# Reading the interface of a minibinder against a Listeria protein

The target is an Immunity protein 63 domain-containing protein from Listeria, or possibly one domain of it: MDFYKEVEKTFKGYEQKHQLKLTKIDNNEVAFIGENYALGIGWSMDGIDLHYFTLDNLKLCKFSLDNLLNRKLTKIEREGILPSTTIYEKIINELIICERGFNNHFQELLMGETLSDYDNKEFVSNLEKSIIERELLPR

The starting binder has 84 residues: MSLEEELRELARELVRELIEEDGFSREEILSVLREKGFIPPSAASLDDVIEGVFMILYFFQNEGSVEGAKKYFRRFREILRERR

The site spans two stretches of the target. One runs from Trp43, on a strand, into a loop carrying Ser44, Met45 and Asp46. The other is helical and includes Ile87, Tyr88 and Lys90. At the start, binder residues Phe38, Ile56, Phe60, Arg75 and Phe76 gather around target Met45.

All structures and outcomes here come from computation rather than experiment. Each mutant is compared with its parent, the best design so far.

## 1. F59I

Problem: What verdict would you give F59I for binding the target?

Solution: Favourable; predicted binding goes up, and this mutant becomes the parent. In binder helix 3, Phe59 rests against target Trp43 and Ile87. Isoleucine keeps both contacts and adds target Tyr88, suggesting that a compact, branched hydrophobe fits better than a ring.

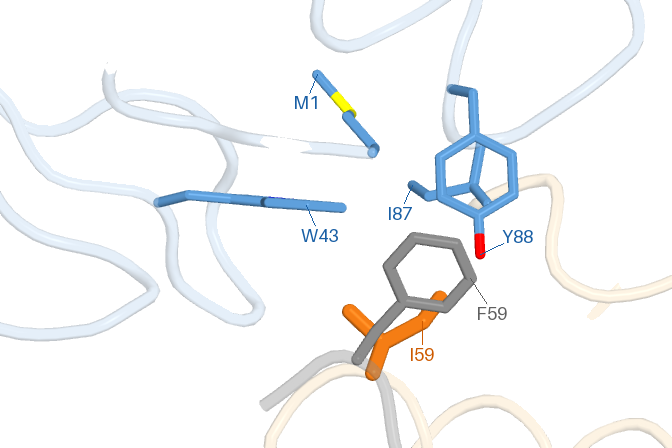
F59I, old side chain gray and new orange, with target Met1, Trp43, Ile87 and Tyr88 in blue. Here and below, any dashes link polar atoms that lie close in one sampled model; some don't hold up in repeat predictions, and the text doesn't count them.

## 2. F60H

Problem: What happens to binding when the binder carries F60H?

Solution: Predicted binding deteriorates sharply, so the parent stays. Phe60, also in helix 3, lies against target Asn28, Trp43, Ser44 and Met45. The mutant cannot be placed reliably on the target, perhaps because a smaller, polar ring covers this patch poorly.

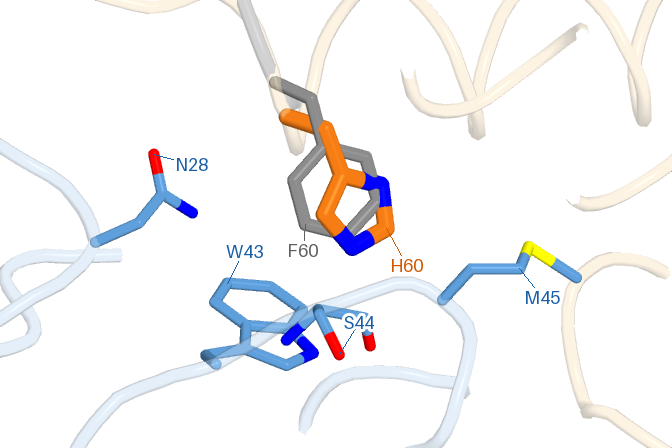
F60H with target Asn28, Trp43, Ser44 and Met45.

## 3. R75Q

Problem: If R75Q were made, would binding suffer?

Solution: No, it is predicted to hold steady, and the parent is retained. In binder helix 4, glutamine keeps arginine's contact with target Met45 but loses the salt bridge to target Asp46. Binder Lys36 pairs with that aspartate instead, which may compensate.

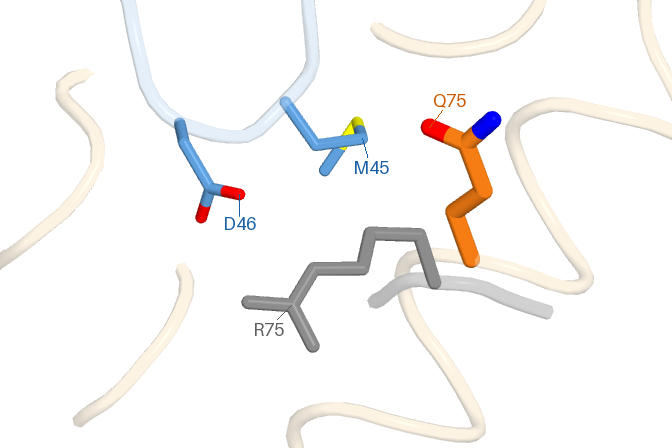
R75Q beside target Met45 and Asp46.

## 4. F38M

Problem: What is the net effect of giving the parent F38M?

Solution: A large net loss in modelled binding, so Phe38 stays. From a binder loop, its ring touches target Met45 and Ile87, linking the two stretches of the site. No dependable complex emerges with methionine, which is hydrophobic but may be too flexible to replace a flat ring.

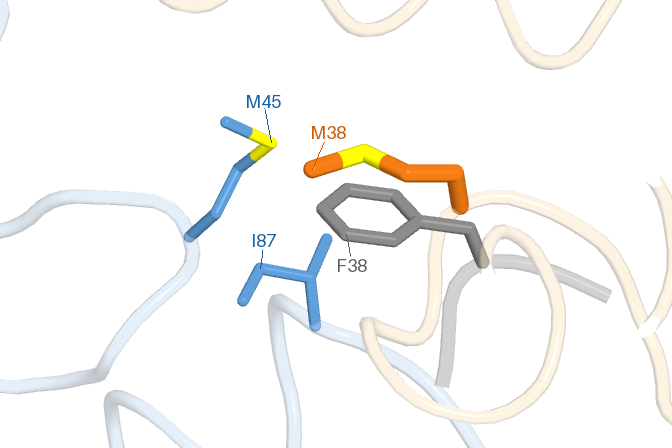
F38M with target Met45 and Ile87.

## 5. Y72F

Problem: Is Y72F affinity-enhancing, affinity-reducing or neutral?

Solution: Affinity-enhancing in the prediction, and it is carried forward. Either ring, projecting from binder helix 4, meets target Ser44 and Met45, so the hydroxyl appears dispensable. Elsewhere, the backbone of binder Gln61 gains a hydrogen bond to target Asn27. The local contacts alone do not explain the improvement.

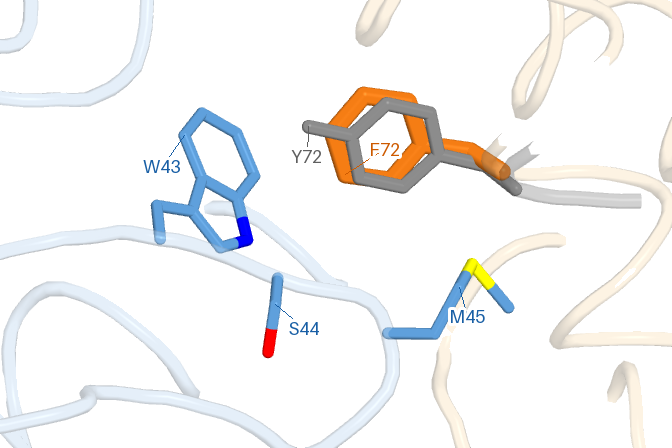
Y72F near target Trp43, Ser44 and Met45.

## 6. F38W

Problem: What is the likely effect of F38W?

Solution: A large loss in binding is expected, and the mutant is dropped. Tryptophan leaves the binding arrangement uncertain. Its double ring may be too bulky where Phe38 meets target Met45 and Ile87. Together with the methionine result, this suggests that shape matters here as well as hydrophobicity.

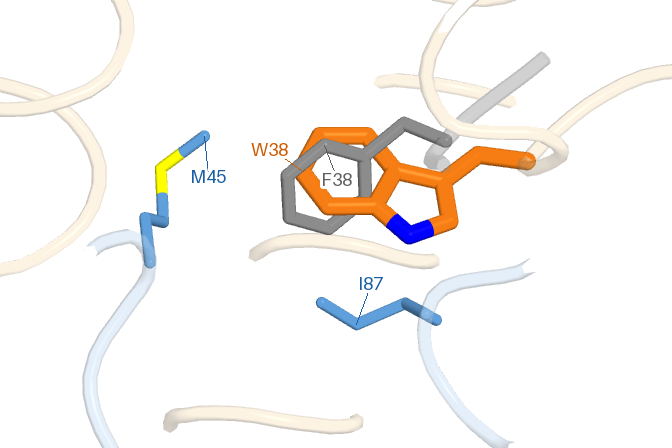
F38W with target Met45 and Ile87.

## 7. R75L

Problem: What verdict does R75L earn?

Solution: Strongly unfavourable; computed binding falls, and Arg75 stays. The mutant has no trustworthy placement. Leucine cannot pair with target Asp46, but glutamine also gives up that salt bridge at no apparent cost. The trouble may instead be a branched, wholly nonpolar side chain beside a charged group.

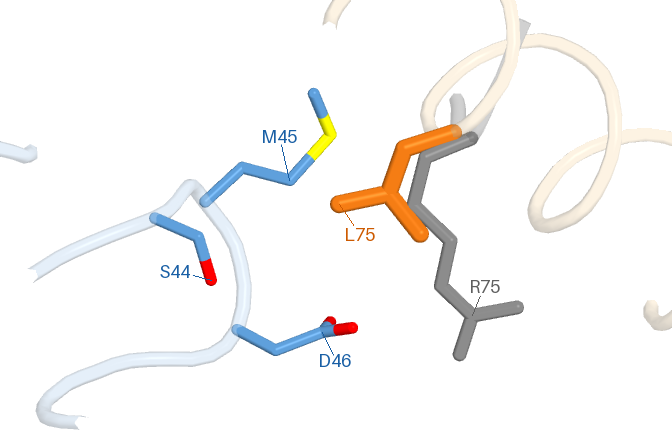
R75L near target Ser44, Met45 and Asp46.

## 8. E35L and R75K

Problem: What happens to binding with E35L and R75K together?

Solution: It is predicted to deteriorate greatly, and neither is kept. In binder helix 2, Glu35 only grazes target Lys90, whereas Leu35 hydrogen-bonds to it through the backbone. Lys75 still touches target Met45 but, despite its charge, loses the bridge to target Asp46. Binder Gln61 also loses its bond to target Asn27. This mutant alone cannot separate the two substitutions.

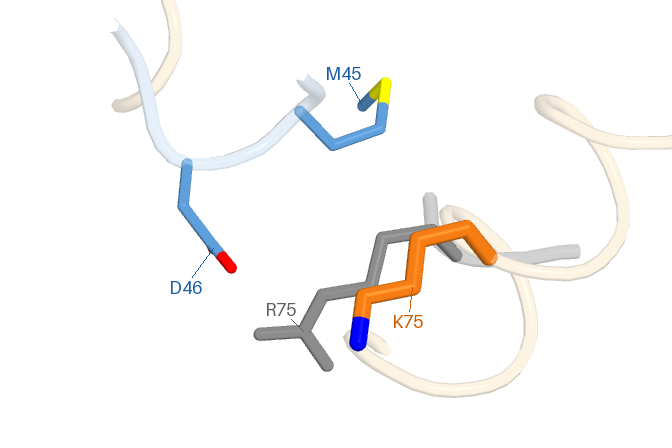
R75K beside target Met45 and Asp46.

## 9. F38M

Problem: If F38M were made now that the parent carries Y72F, would binding suffer?

Solution: Yes, predicted binding suffers severely, and the parent stands. Again the complex cannot be modelled with confidence. The change in helix 4 apparently does not relieve the need for phenylalanine against target Met45 and Ile87.

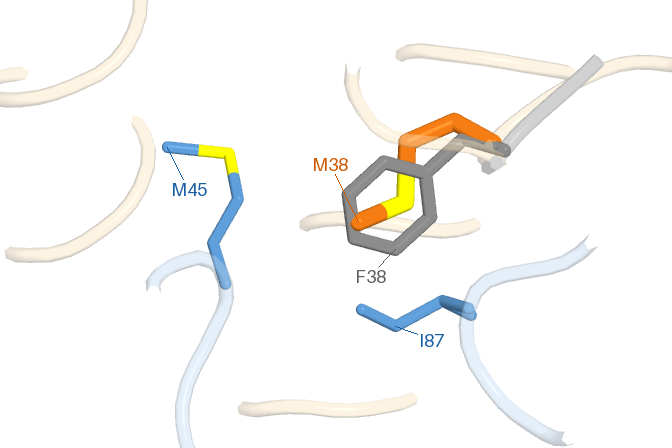
F38M alongside target Met45 and Ile87.

## 10. I59Y

Problem: What is the net effect of introducing I59Y?

Solution: A large net loss in computed binding, so Ile59 remains. In this parent it touches target Trp43 and Tyr88, while tyrosine touches Trp43 and Ile87. Binder Met55 and Phe60 also lose contact with target Tyr88 and Asn28, respectively, suggesting that the bigger ring disturbs neighbouring packing.

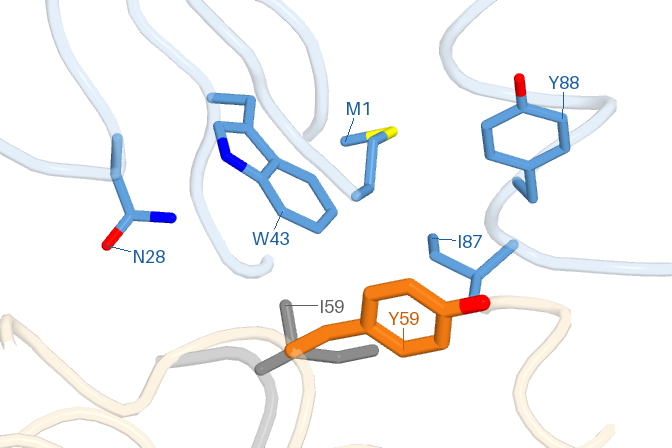
I59Y among target Asn28, Trp43, Ile87 and Tyr88.

## 11. N62H

Problem: Would you class N62H as affinity-enhancing, affinity-reducing or neutral?

Solution: Strongly affinity-reducing as modelled, and it is discarded. Asn62, in a binder loop, sits against target Asp26, which histidine hardly reaches. Binder Lys36, Phe60 and Gln61 lose contacts with target Met45, Asn28 and Asn27, respectively. The small amide probably fits this polar edge better than a ring.

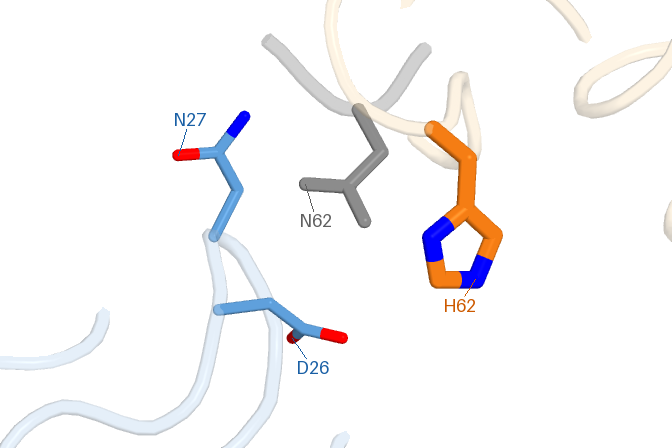
N62H beside target Asp26 and Asn27.

## 12. K36Q and F60Q

Problem: What is the likely effect of combining K36Q and F60Q?

Solution: A steep loss in predicted binding, so both are dropped. In the parent, Lys36 of helix 2 hydrogen-bonds to the backbone of target Met45, and Phe60 covers the patch around target Trp43. The mutant finds no convincing bound position. Losing the phenyl ring is a plausible cause, given F60H, but neither substitution is isolated.

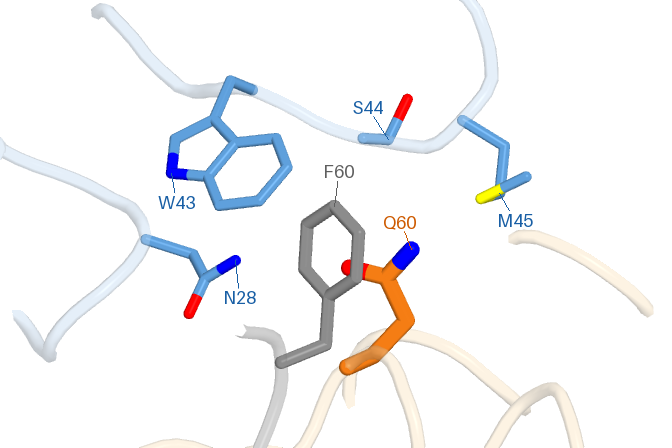
F60Q with target Asn28, Trp43, Ser44 and Met45.

## 13. G37E

Problem: What verdict would you give G37E?

Solution: Unfavourable; predicted binding goes down, and Gly37 stays. This binder loop residue forms a backbone-to-backbone hydrogen bond with target Ile87. Glutamate preserves it, hydrogen-bonds to target Ser84 and leans on target Lys90, so the contacts do not explain the loss. The loop may need glycine's backbone freedom.

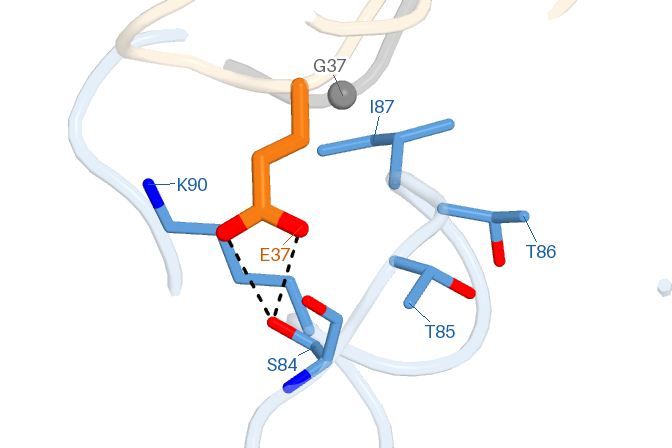
G37E near target Ser84, Thr85, Thr86, Ile87 and Lys90.

## 14. F60V

Problem: What happens to binding when the binder carries F60V?

Solution: Modelled binding deteriorates, and the parent is unchanged. Valine merely brushes target Asn27 and Asn28, giving up phenylalanine's packing against Trp43, Ser44 and Met45. Binder Phe72 gains a contact with target Trp43, but this seems too little to make up for the shorter side chain.

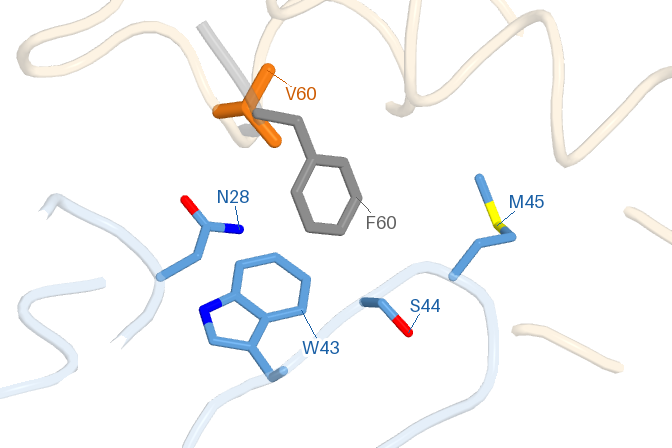
F60V with target Asn28, Trp43, Ser44 and Met45.

## 15. E35L

Problem: If E35L were made alone, would binding suffer?

Solution: No, it is expected to stay about level, and the parent keeps Glu35. Both residues make only glancing contact with target Lys90. Target Asn27 trades its hydrogen bond with binder Gln61 for one with binder Asn62. This points to R75K, alone or in combination, as the liability in mutant 8.

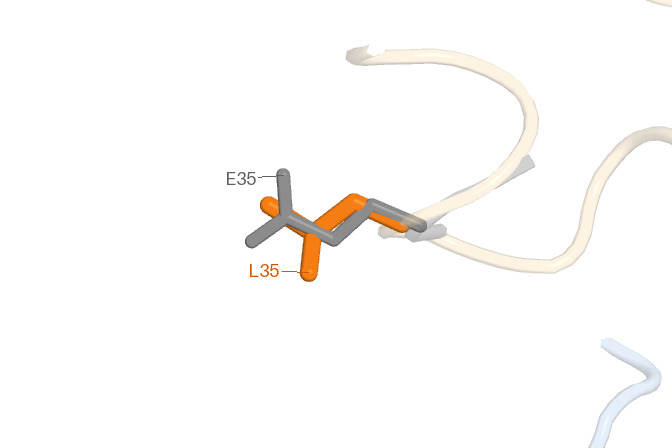
E35L, with no target residue close enough to be drawn.

## 16. M55E

Problem: What is the net effect of giving the parent M55E?

Solution: A net gain in predicted binding, making this the new parent. Met55 in binder helix 3 rests against target Tyr88, while glutamate scarcely meets it, so the contacts leave the gain unexplained. A carboxylate can accept a hydrogen bond from tyrosine, although none is established in this mutant.

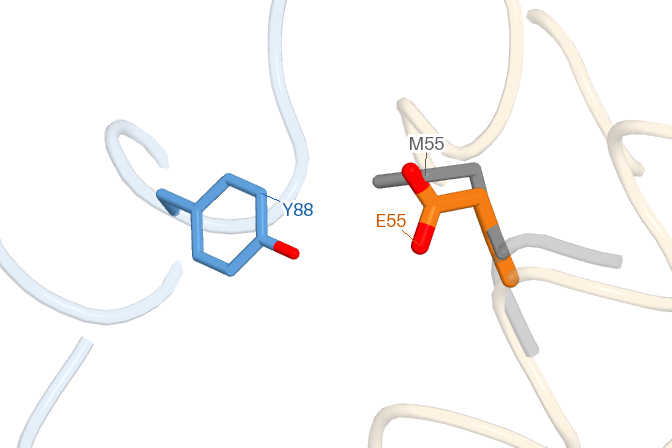
M55E beside target Tyr88.

## 17. I59H

Problem: Is I59H affinity-enhancing, affinity-reducing or neutral?

Solution: It is computed to be severely affinity-reducing, so Ile59 stays. Isoleucine nestles against target Trp43 and Tyr88, while its backbone hydrogen-bonds to target Asn28. Histidine yields no reliable complex. As with phenylalanine and tyrosine, a ring seems the poorer shape, and polarity may add to the cost.

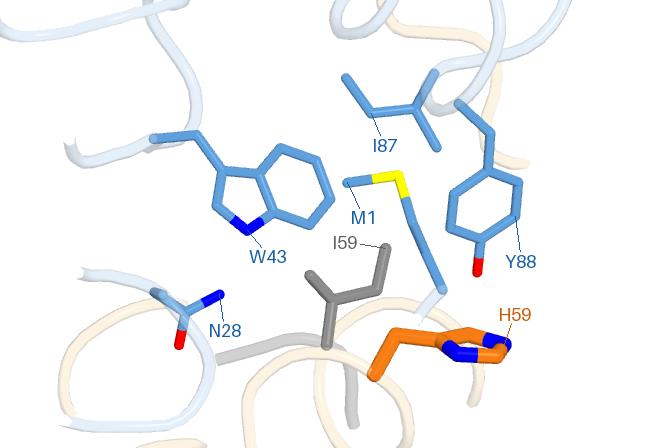
I59H among target Asn28, Trp43, Ile87 and Tyr88.

## 18. R26E and F72E

Problem: What is the likely effect of R26E together with F72E?

Solution: A gain in binding is predicted, and both are kept. Binder position 26, in helix 2, has no consistent target contact before or after. Glu72 preserves packing against target Ser44 and Met45 and adds a hydrogen bond to the Met45 backbone. Binder Arg75 also gains packing against target Asp46. The new bond may help, as may the altered charge, but neither substitution can be credited alone.

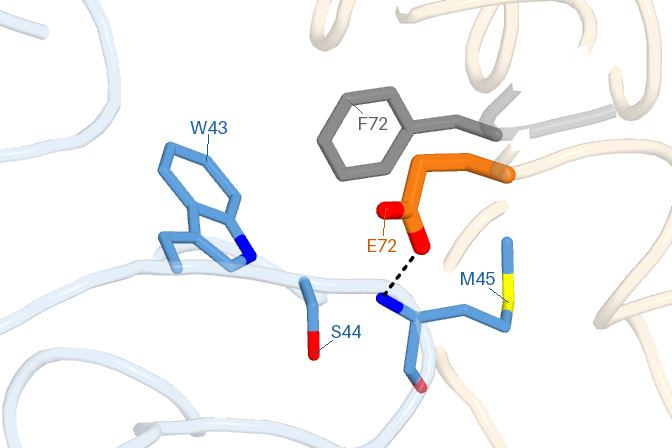
F72E near target Trp43, Ser44 and Met45.

## What this target wants

The best design carries R26E, M55E, F59I and Y72E, the last by way of phenylalanine. Its interface is confidently modelled, and its predicted binding is far better than that of the starting design.

Its sequence is: MSLEEELRELARELVRELIEEDGFSEEEILSVLREKGFIPPSAASLDDVIEGVFEILYIFQNEGSVEGAKKEFRRFREILRERR

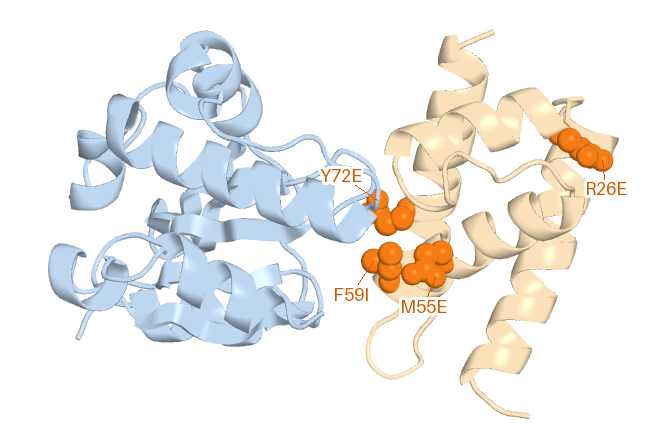
The final complex, target pale blue and binder pale orange, with side chains that differ from the start as orange spheres.

The predictions favour a closely fitted hydrophobic centre. Binder Phe38 spans target Met45 and Ile87, and binder Phe60 covers target Asn28, Trp43, Ser44 and Met45. At binder position 59, isoleucine suits target Trp43 and Tyr88 better than any ring tried. Binder Ile56 and Phe76 also touch target Met45, though neither is varied.

Around that centre, they favour small or polar binder residues. Gly37 bonds to the target backbone at Ile87, and Asn62 meets target Asp26 and Asn27. In the final model, Glu55 hydrogen-bonds to target Tyr88, and Glu72 to the backbone of target Met45. Arg75 pairs with target Asp46, although glutamine is tolerated there in an earlier parent.

On the binder, the predictions argue against replacing Phe38 or Phe60, putting rings at 59 or 62, placing glutamate at 37, and using leucine or probably lysine at 75.